# Nanobody design against a DUF2203 family protein

The target is a DUF2203 family protein from a Chloroflexota bacterium.

Target sequence: MREARLAAMPRHFSVEEANELLPELKVLLEQMLAARQRIVDGRKTWEPMMEKARGNGGGASGKQLFKDSDKIQVTLEQINEWGIIIKDVDTGLVDFPALRHGREVYLCWRLGEPHVEYWHEVDAGFAGRQPL

Starting nanobody, numbered sequentially along the chain: QVQLQESGGGLVQAGGSLRLSCAASGTIPRFRPMGWYRQAPGKEREFVATILYFDIPFYADSVKGRFTISRDNAKNTVYLQMNSLKPEDTAVYYCAVRKSLSDPPAYWGQGTQVTVSS

Computed backbone of the complex, before any changes:
Amino acid sequence: MREARLAAMPRHFSVEEANELLPELKVLLEQMLAARQRIVDGRKTWEPMMEKARGNGGGASGKQLFKDSDKIQVTLEQINEWGIIIKDVDTGLVDFPALRHGREVYLCWRLGEPHVEYWHEVDAGFAGRQPL
Amino acid sequence: QVQLQESGGGLVQAGGSLRLSCAASGTIPRFRPMGWYRQAPGKEREFVATILYFDIPFYADSVKGRFTISRDNAKNTVYLQMNSLKPEDTAVYYCAVRKSLSDPPAYWGQGTQVTVSS
Repeated sequence: MREARLAAMPRHFSVEEANELLPELKVLLEQMLAARQRIVDGRKTWEPMMEKARGNGGGASGKQLFKDSDKIQVTLEQINEWGIIIKDVDTGLVDFPALRHGREVYLCWRLGEPHVEYWHEVDAGFAGRQPL
Repeated sequence: QVQLQESGGGLVQAGGSLRLSCAASGTIPRFRPMGWYRQAPGKEREFVATILYFDIPFYADSVKGRFTISRDNAKNTVYLQMNSLKPEDTAVYYCAVRKSLSDPPAYWGQGTQVTVSS
């Protein structure tokens, strides 16, 4: 309540504005998930490299780890800068802050859905989503 | 003022457990790798664990299987669960945030003492 007055206000989306971002958002989420999977698959290779140097690898595998980690971080920053909230990376679930009857709600979209078609209360999540 | 605030250190007998916490202030950029380092008297600071925003952890060999790093992104907080503690784990433990996985830590906490008695 009190602290929220000092924080930067998130952007509110119309359904149309959210839908306009979906082509770019789909590409970003897919690329991020692929990079995440490459990091997970190669973890056994990278942990010893992190301990030996500055905690970073130095070889070709280490360079790819850093590229994938940087890609994920830059992608998260970009999506956050748009005002989109990532809720579940594994499913590609996001929320767009929006207004419904003067109060804040979330437009709910998951990777694989063709359009933004659902909303939910700020505290309800995917399980509580309702059709627009 | 305080950008990283550690807590949870203390004195524990060998074989015991401790849980460290580190809360990051809102001035620390989001989505960054967060982690823990430690320094024993007369030794260089060494890597313990780091965790990416997507909960992908990396551990030093000396703690793997005994320590678990986790993070609560909503609270900007990183945790270190330390089990099966040994006297050689005695150190000041520092919370740290990296600009990226490829960069050294850019932000450091003040440290919290962990002492493991035999």

All structures and binding effects described here were computed, not measured in a laboratory.

## Round 1: Y53N + R98S + L101Q + S102D

With Y53N + R98S + L101Q + S102D, predicted binding was far weaker than for the starting design. In the binder, Tyr53 (CDR2) had rested on target Leu76, while Leu101 and Ser102 (CDR3) covered a patch around target Phe66. Arg98 had no consistent partner. The variant could not be placed reliably. Making that greasy patch's partners more polar may have hurt, but no replacement was isolated.

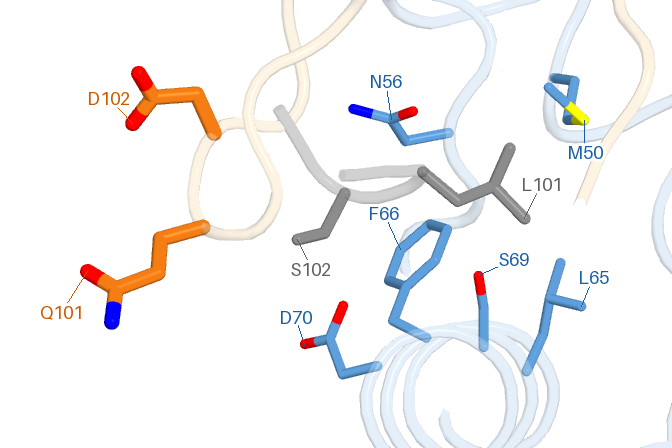
L101Q + S102D laid onto the earlier pose near target Leu65, Phe66 and Ser69, with old side chains gray, new ones orange and target residues blue. These views use one predicted model apiece and draw its polar contacts as dashes; the text goes by what most predictions agree on, which may be fewer bonds.

## Round 2: R30S + F31K

R30S + F31K, in CDR1, was predicted to be very harmful. Binder Arg30 had hydrogen-bonded to target Asn80, and Phe31 had lain against target Leu76, Glu77 and Asn80. No dependable pose emerged, plausibly because serine lacks arginine's reach and lysine replaces a flat ring with a flexible, charged chain.

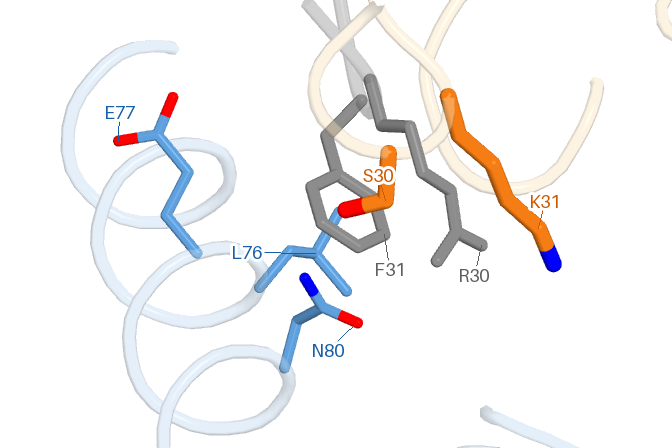
R30S + F31K beside target Leu76, Glu77 and Asn80.

## Round 3: Y53N + S100R

Y53N + S100R was predicted to stabilize the complex, and this became the best design so far. Binder Asn53 left Leu76 to hydrogen-bond with target Ser69 and touch Ile72. In CDR3, Ser100 had only grazed target Asp70 and Gln73; Arg100 lay along both and formed a salt bridge with Glu77, which binder Arg32 released. Binder Asp55 also gained a salt bridge to target Arg36, and Pro57 a backbone hydrogen bond to target Arg43. Either replacement could have driven the gain.

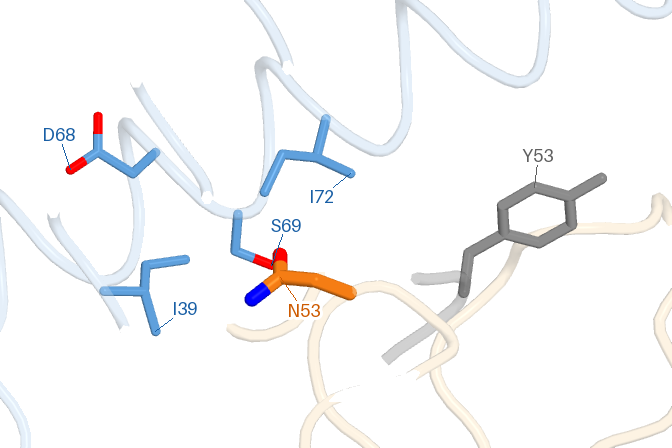
Y53N near target Ser69 and Ile72, with the old binder laid onto the new pose.

## Round 4: N53H + I56Q + F58H + L101V

N53H + I56Q + F58H + L101V was far inferior by the score. The pose shifted, breaking the new links to target Arg36 and Arg43. In CDR2, Gln56 lost isoleucine's contact with target Ile39, and His58 kept only Trp46 of the target's Trp46, Glu47 and Met50. Binder His53 bonded to the target's Ser69 backbone, and Val101 and Ser102 to Asp70, but these bonds apparently could not offset the losses.

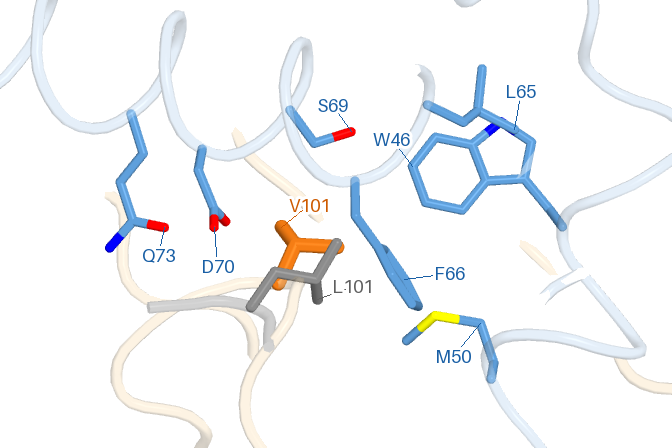
L101V among target Trp46, Leu65, Phe66, Ser69 and Asp70.

## Round 5: D55R + P57A + Y59L + S102G

D55R + P57A + Y59L + S102G left predicted binding about the same and was not kept. Reversing the charge at binder position 55 swapped a salt bridge with target Arg36 for one with Asp90, perhaps an even trade. Ala57 retained the bond to target Arg43, which uses the binder's backbone. Leu59 stayed peripheral, and Gly102 drew away from target Phe66.

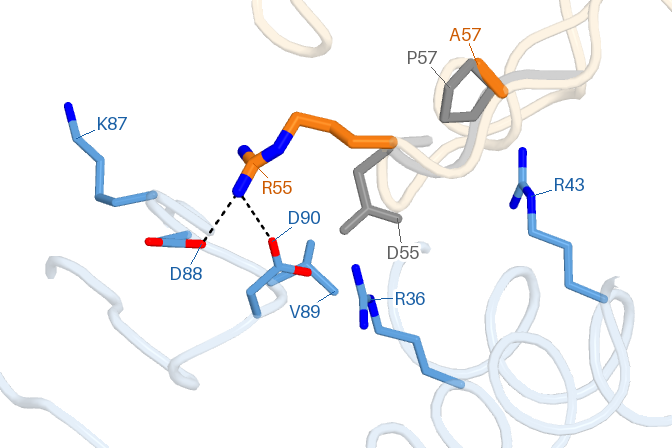
D55R + P57A near target Arg36, Arg43 and Asp90.

## Round 6: L52D + F58L

The L52D + F58L variant was expected to be a much weaker binder. It had no trustworthy pose. Binder Phe58 had covered target Trp46, Glu47 and Met50, whereas Leu52, also in CDR2, had no stable contact. Aspartate may have been costly so near a hydrophobic surface, though the two effects could not be separated.

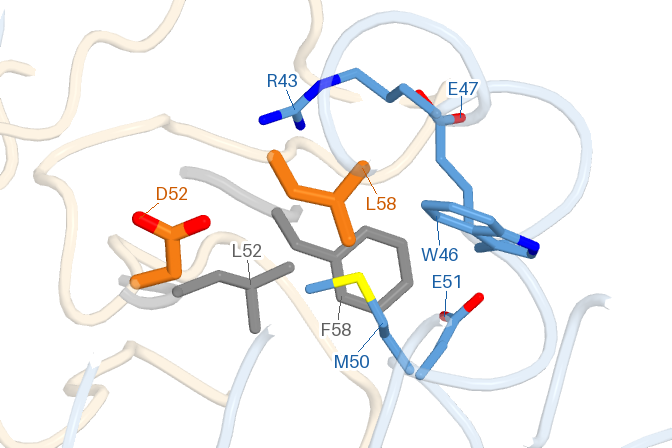
L52D + F58L near target Trp46, Glu47 and Met50.

## Round 7: N53M

N53M alone was predicted to destabilize the complex. Methionine touched target Ile72, Gln73 and Leu76 but gave up the hydrogen bond to Ser69. The binder's links to target Arg36 and Arg43 also disappeared. This suggests that a short polar side chain seats CDR2 better than extra hydrophobic contact does.

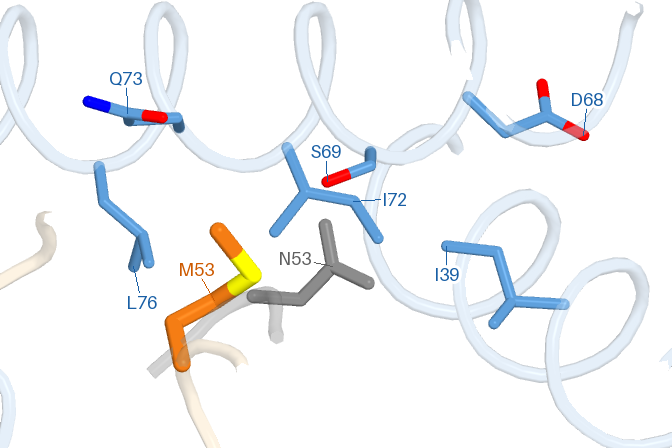
N53M beside target Ser69, Ile72, Gln73 and Leu76.

## Round 8: L52I

L52I was predicted to be harmless, with no clear benefit, and was set aside. The branched side chain reached target Ile39, which leucine had not reliably done, while binder Arg100 lost contact with target Gln73. Either hydrophobic isomer seemed acceptable.

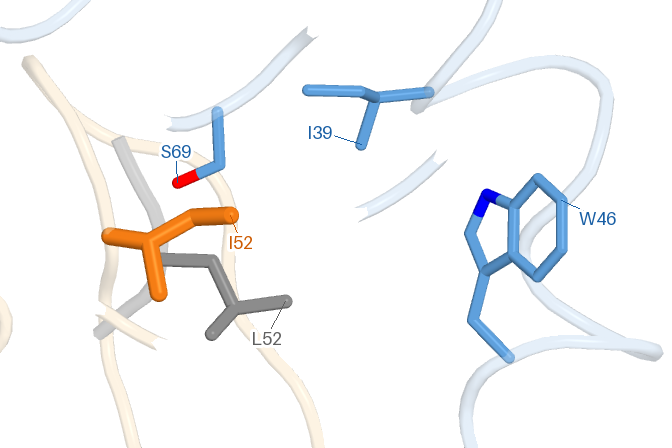
L52I near target Ile39, Trp46 and Ser69.

## Round 9: N53Q + S102T

Predicted binding was much weaker after N53Q + S102T. Each replacement added just one carbon, yet no reliable pose remained. Glutamine may have overshot the hydrogen bond from binder Asn53 to target Ser69, or threonine's branch may have fitted poorly against target Phe66.

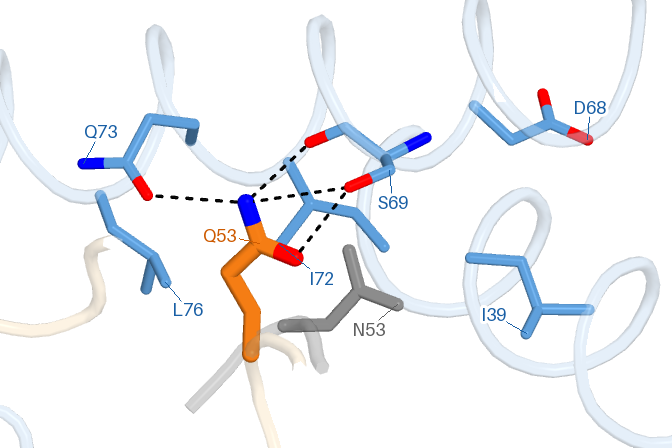
N53Q near target Ser69 and Ile72.

## Round 10: F54L + R100H

F54L + R100H was inferior by the score. In CDR2, Leu54 touched more of the target than phenylalanine had, adding Met32, Arg36, Ile72 and Val89 to Leu76. However, binder His100, shorter and usually neutral, lost the salt bridge to target Glu77, and the links to Arg36 and Arg43 broke. Those polar losses probably outweighed the added packing.

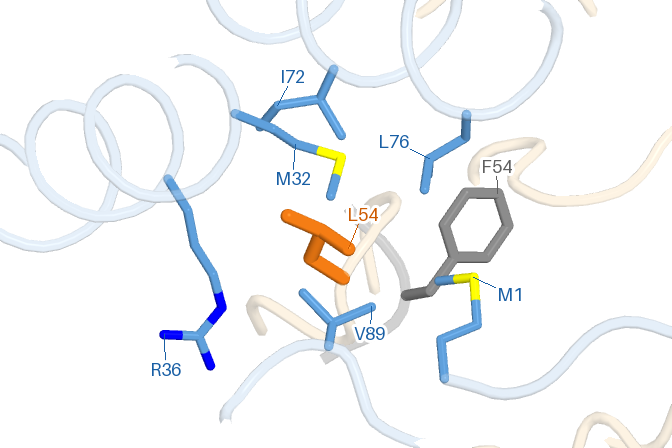
F54L among target Met32, Arg36, Ile72, Leu76 and Val89, with the old binder laid onto the new pose.

## Round 11: R32Y + L52I + N53L + D103E

R32Y + L52I + N53L + D103E was predicted to be harmful. Binder Leu53 sat against target Ile72 and Leu76 without bonding to Ser69, and the salt bridge to target Arg36 was lost. The other three replacements made little or no contact. The resemblance to N53M pointed to position 53, without proving it responsible.

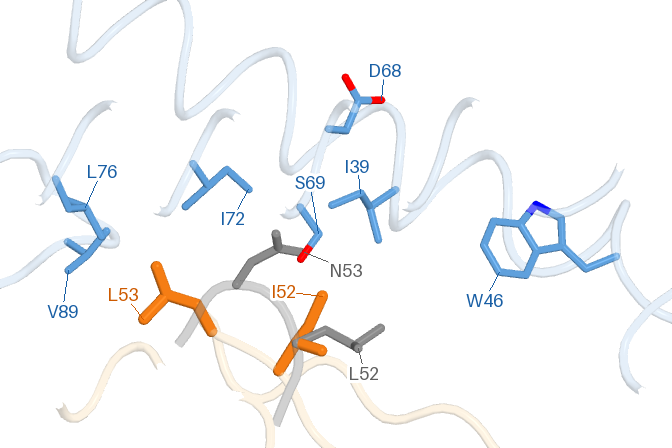
N53L + L52I near target Ile39, Ser69, Ile72 and Leu76.

## Round 12: S102R

With S102R, predicted binding was stronger, giving a new best design so far. Binder Arg102 kept serine's contact with target Phe66 and added a salt bridge to Asp70, from which binder Arg100 withdrew. Arginine likely suited this spot because its long stem can lie against a ring while its charged tip reaches an acid.

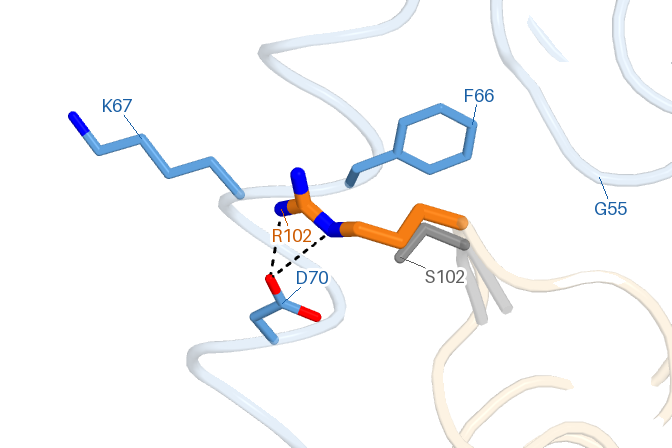
S102R beside target Phe66 and Asp70.

## Round 13: P29F + R32Y

The CDR1 pair P29F + R32Y was predicted to destabilize the complex. Binder position 29 had no lasting contact before or after, and position 32 only brushed target Gln73 and Glu77 either way. Contacts shifted elsewhere but did not explain the decline. Altered loop shape or lost positive charge were possibilities.

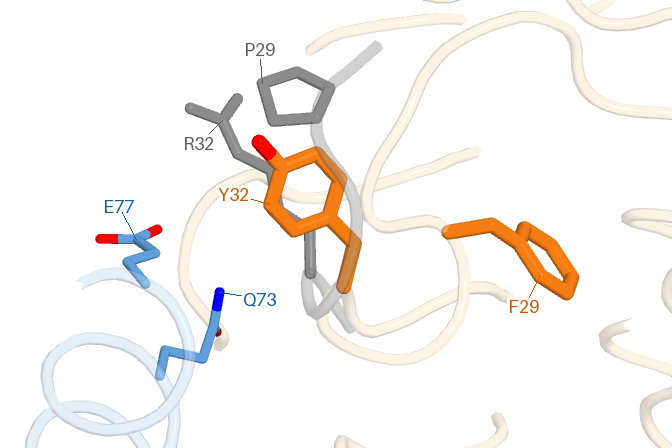
P29F + R32Y with target Gln73 and Glu77.

## Round 14: F31Y + L52I + F58G + D103E

F31Y + L52I + F58G + D103E was predicted to be helpful, and all four were carried forward. Binder Tyr31 preserved the ring's contacts with target Leu76 and Asn80, and Glu103 had no regular partner. Gly58 surrendered most of phenylalanine's contacts, but binder Ile52 moved from target Ile39 to Trp46, and Thr50 met target Trp46 and Met50. Framework Tyr37 hydrogen-bonded to that methionine's backbone. Removing the bulky ring may have let this helix settle closer, although no single replacement could be credited.

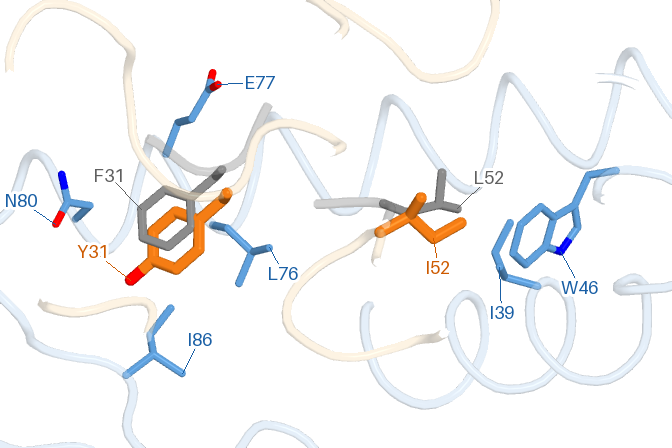
F31Y + L52I near target Ile39, Trp46, Leu76 and Asn80.

## Round 15: R30Q + R32Y

The R30Q + R32Y variant was expected to be a weaker binder. Binder Gln30 lost arginine's hydrogen bond to target Asn80, and Tyr32 lost the salt bridge to target Glu77 that Arg32 had by then regained. Binder Tyr31 also slipped off Asn80. The two arginines apparently helped hold CDR1 against this helix.

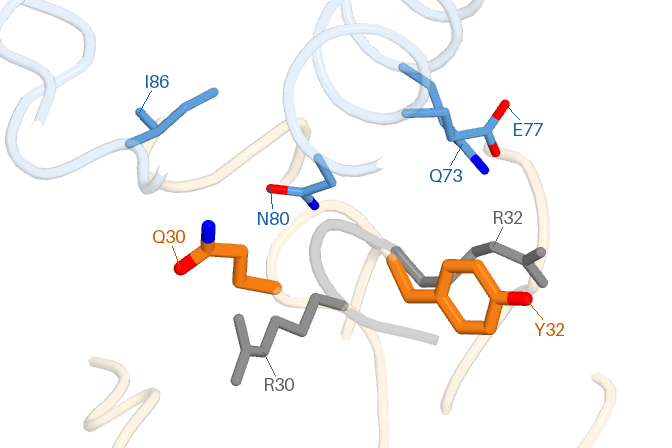
R30Q + R32Y near target Gln73, Glu77, Asn80 and Ile86.

## The best design and what the target favors

The round 14 design was the best overall, with a confidently modelled interface and far stronger predicted binding than the start. It carried F31Y + L52I + Y53N + F58G + S100R + S102R + D103E.

Final sequence: QVQLQESGGGLVQAGGSLRLSCAASGTIPRYRPMGWYRQAPGKEREFVATIINFDIPGYADSVKGRFTISRDNAKNTVYLQMNSLKPEDTAVYYCAVRKRLREPPAYWGQGTQVTVSS

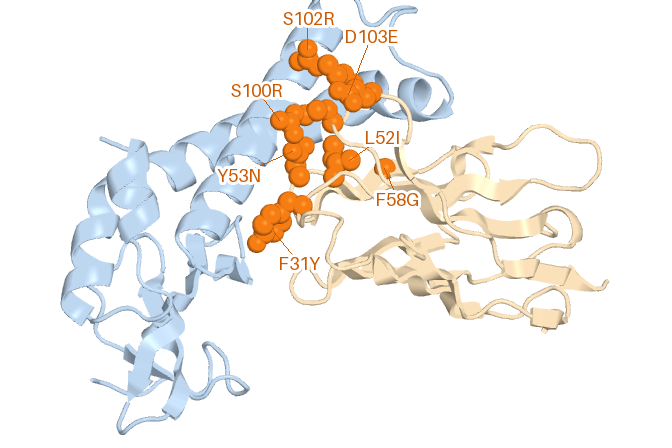
The final complex, with the target pale blue, the binder pale orange and side chains that differ from the start as orange spheres.

The predictions favored arginines at binder positions 30, 32, 100 and 102, along the target face bearing Phe66, Asp70, Glu77 and Asn80. Only Arg102's benefit was isolated, and salt-bridge partners varied: in the final model Arg100 held Asp70, while Arg102 lay against Phe66. Binder position 53 favored asparagine, hydrogen-bonded to target Ser69.

Hydrophobic contacts in the best model came from an aromatic ring at binder position 31 and Phe54 against target Leu76, Ile56 against target Ile39 and Val40, Ile52 against target Trp46, and Leu101 against target Met50 and Phe66. Position 58 could be as small as glycine, at least with the accompanying replacements.

The predictions argued against larger or greasier residues at binder position 53 and against removing the CDR1 arginines. Polar replacements at 31, 52, 56 and 101 also appeared only in poorer designs, though always alongside other changes. Extra packing generally did not compensate when CDR2 lost its links to target Arg36 and Arg43.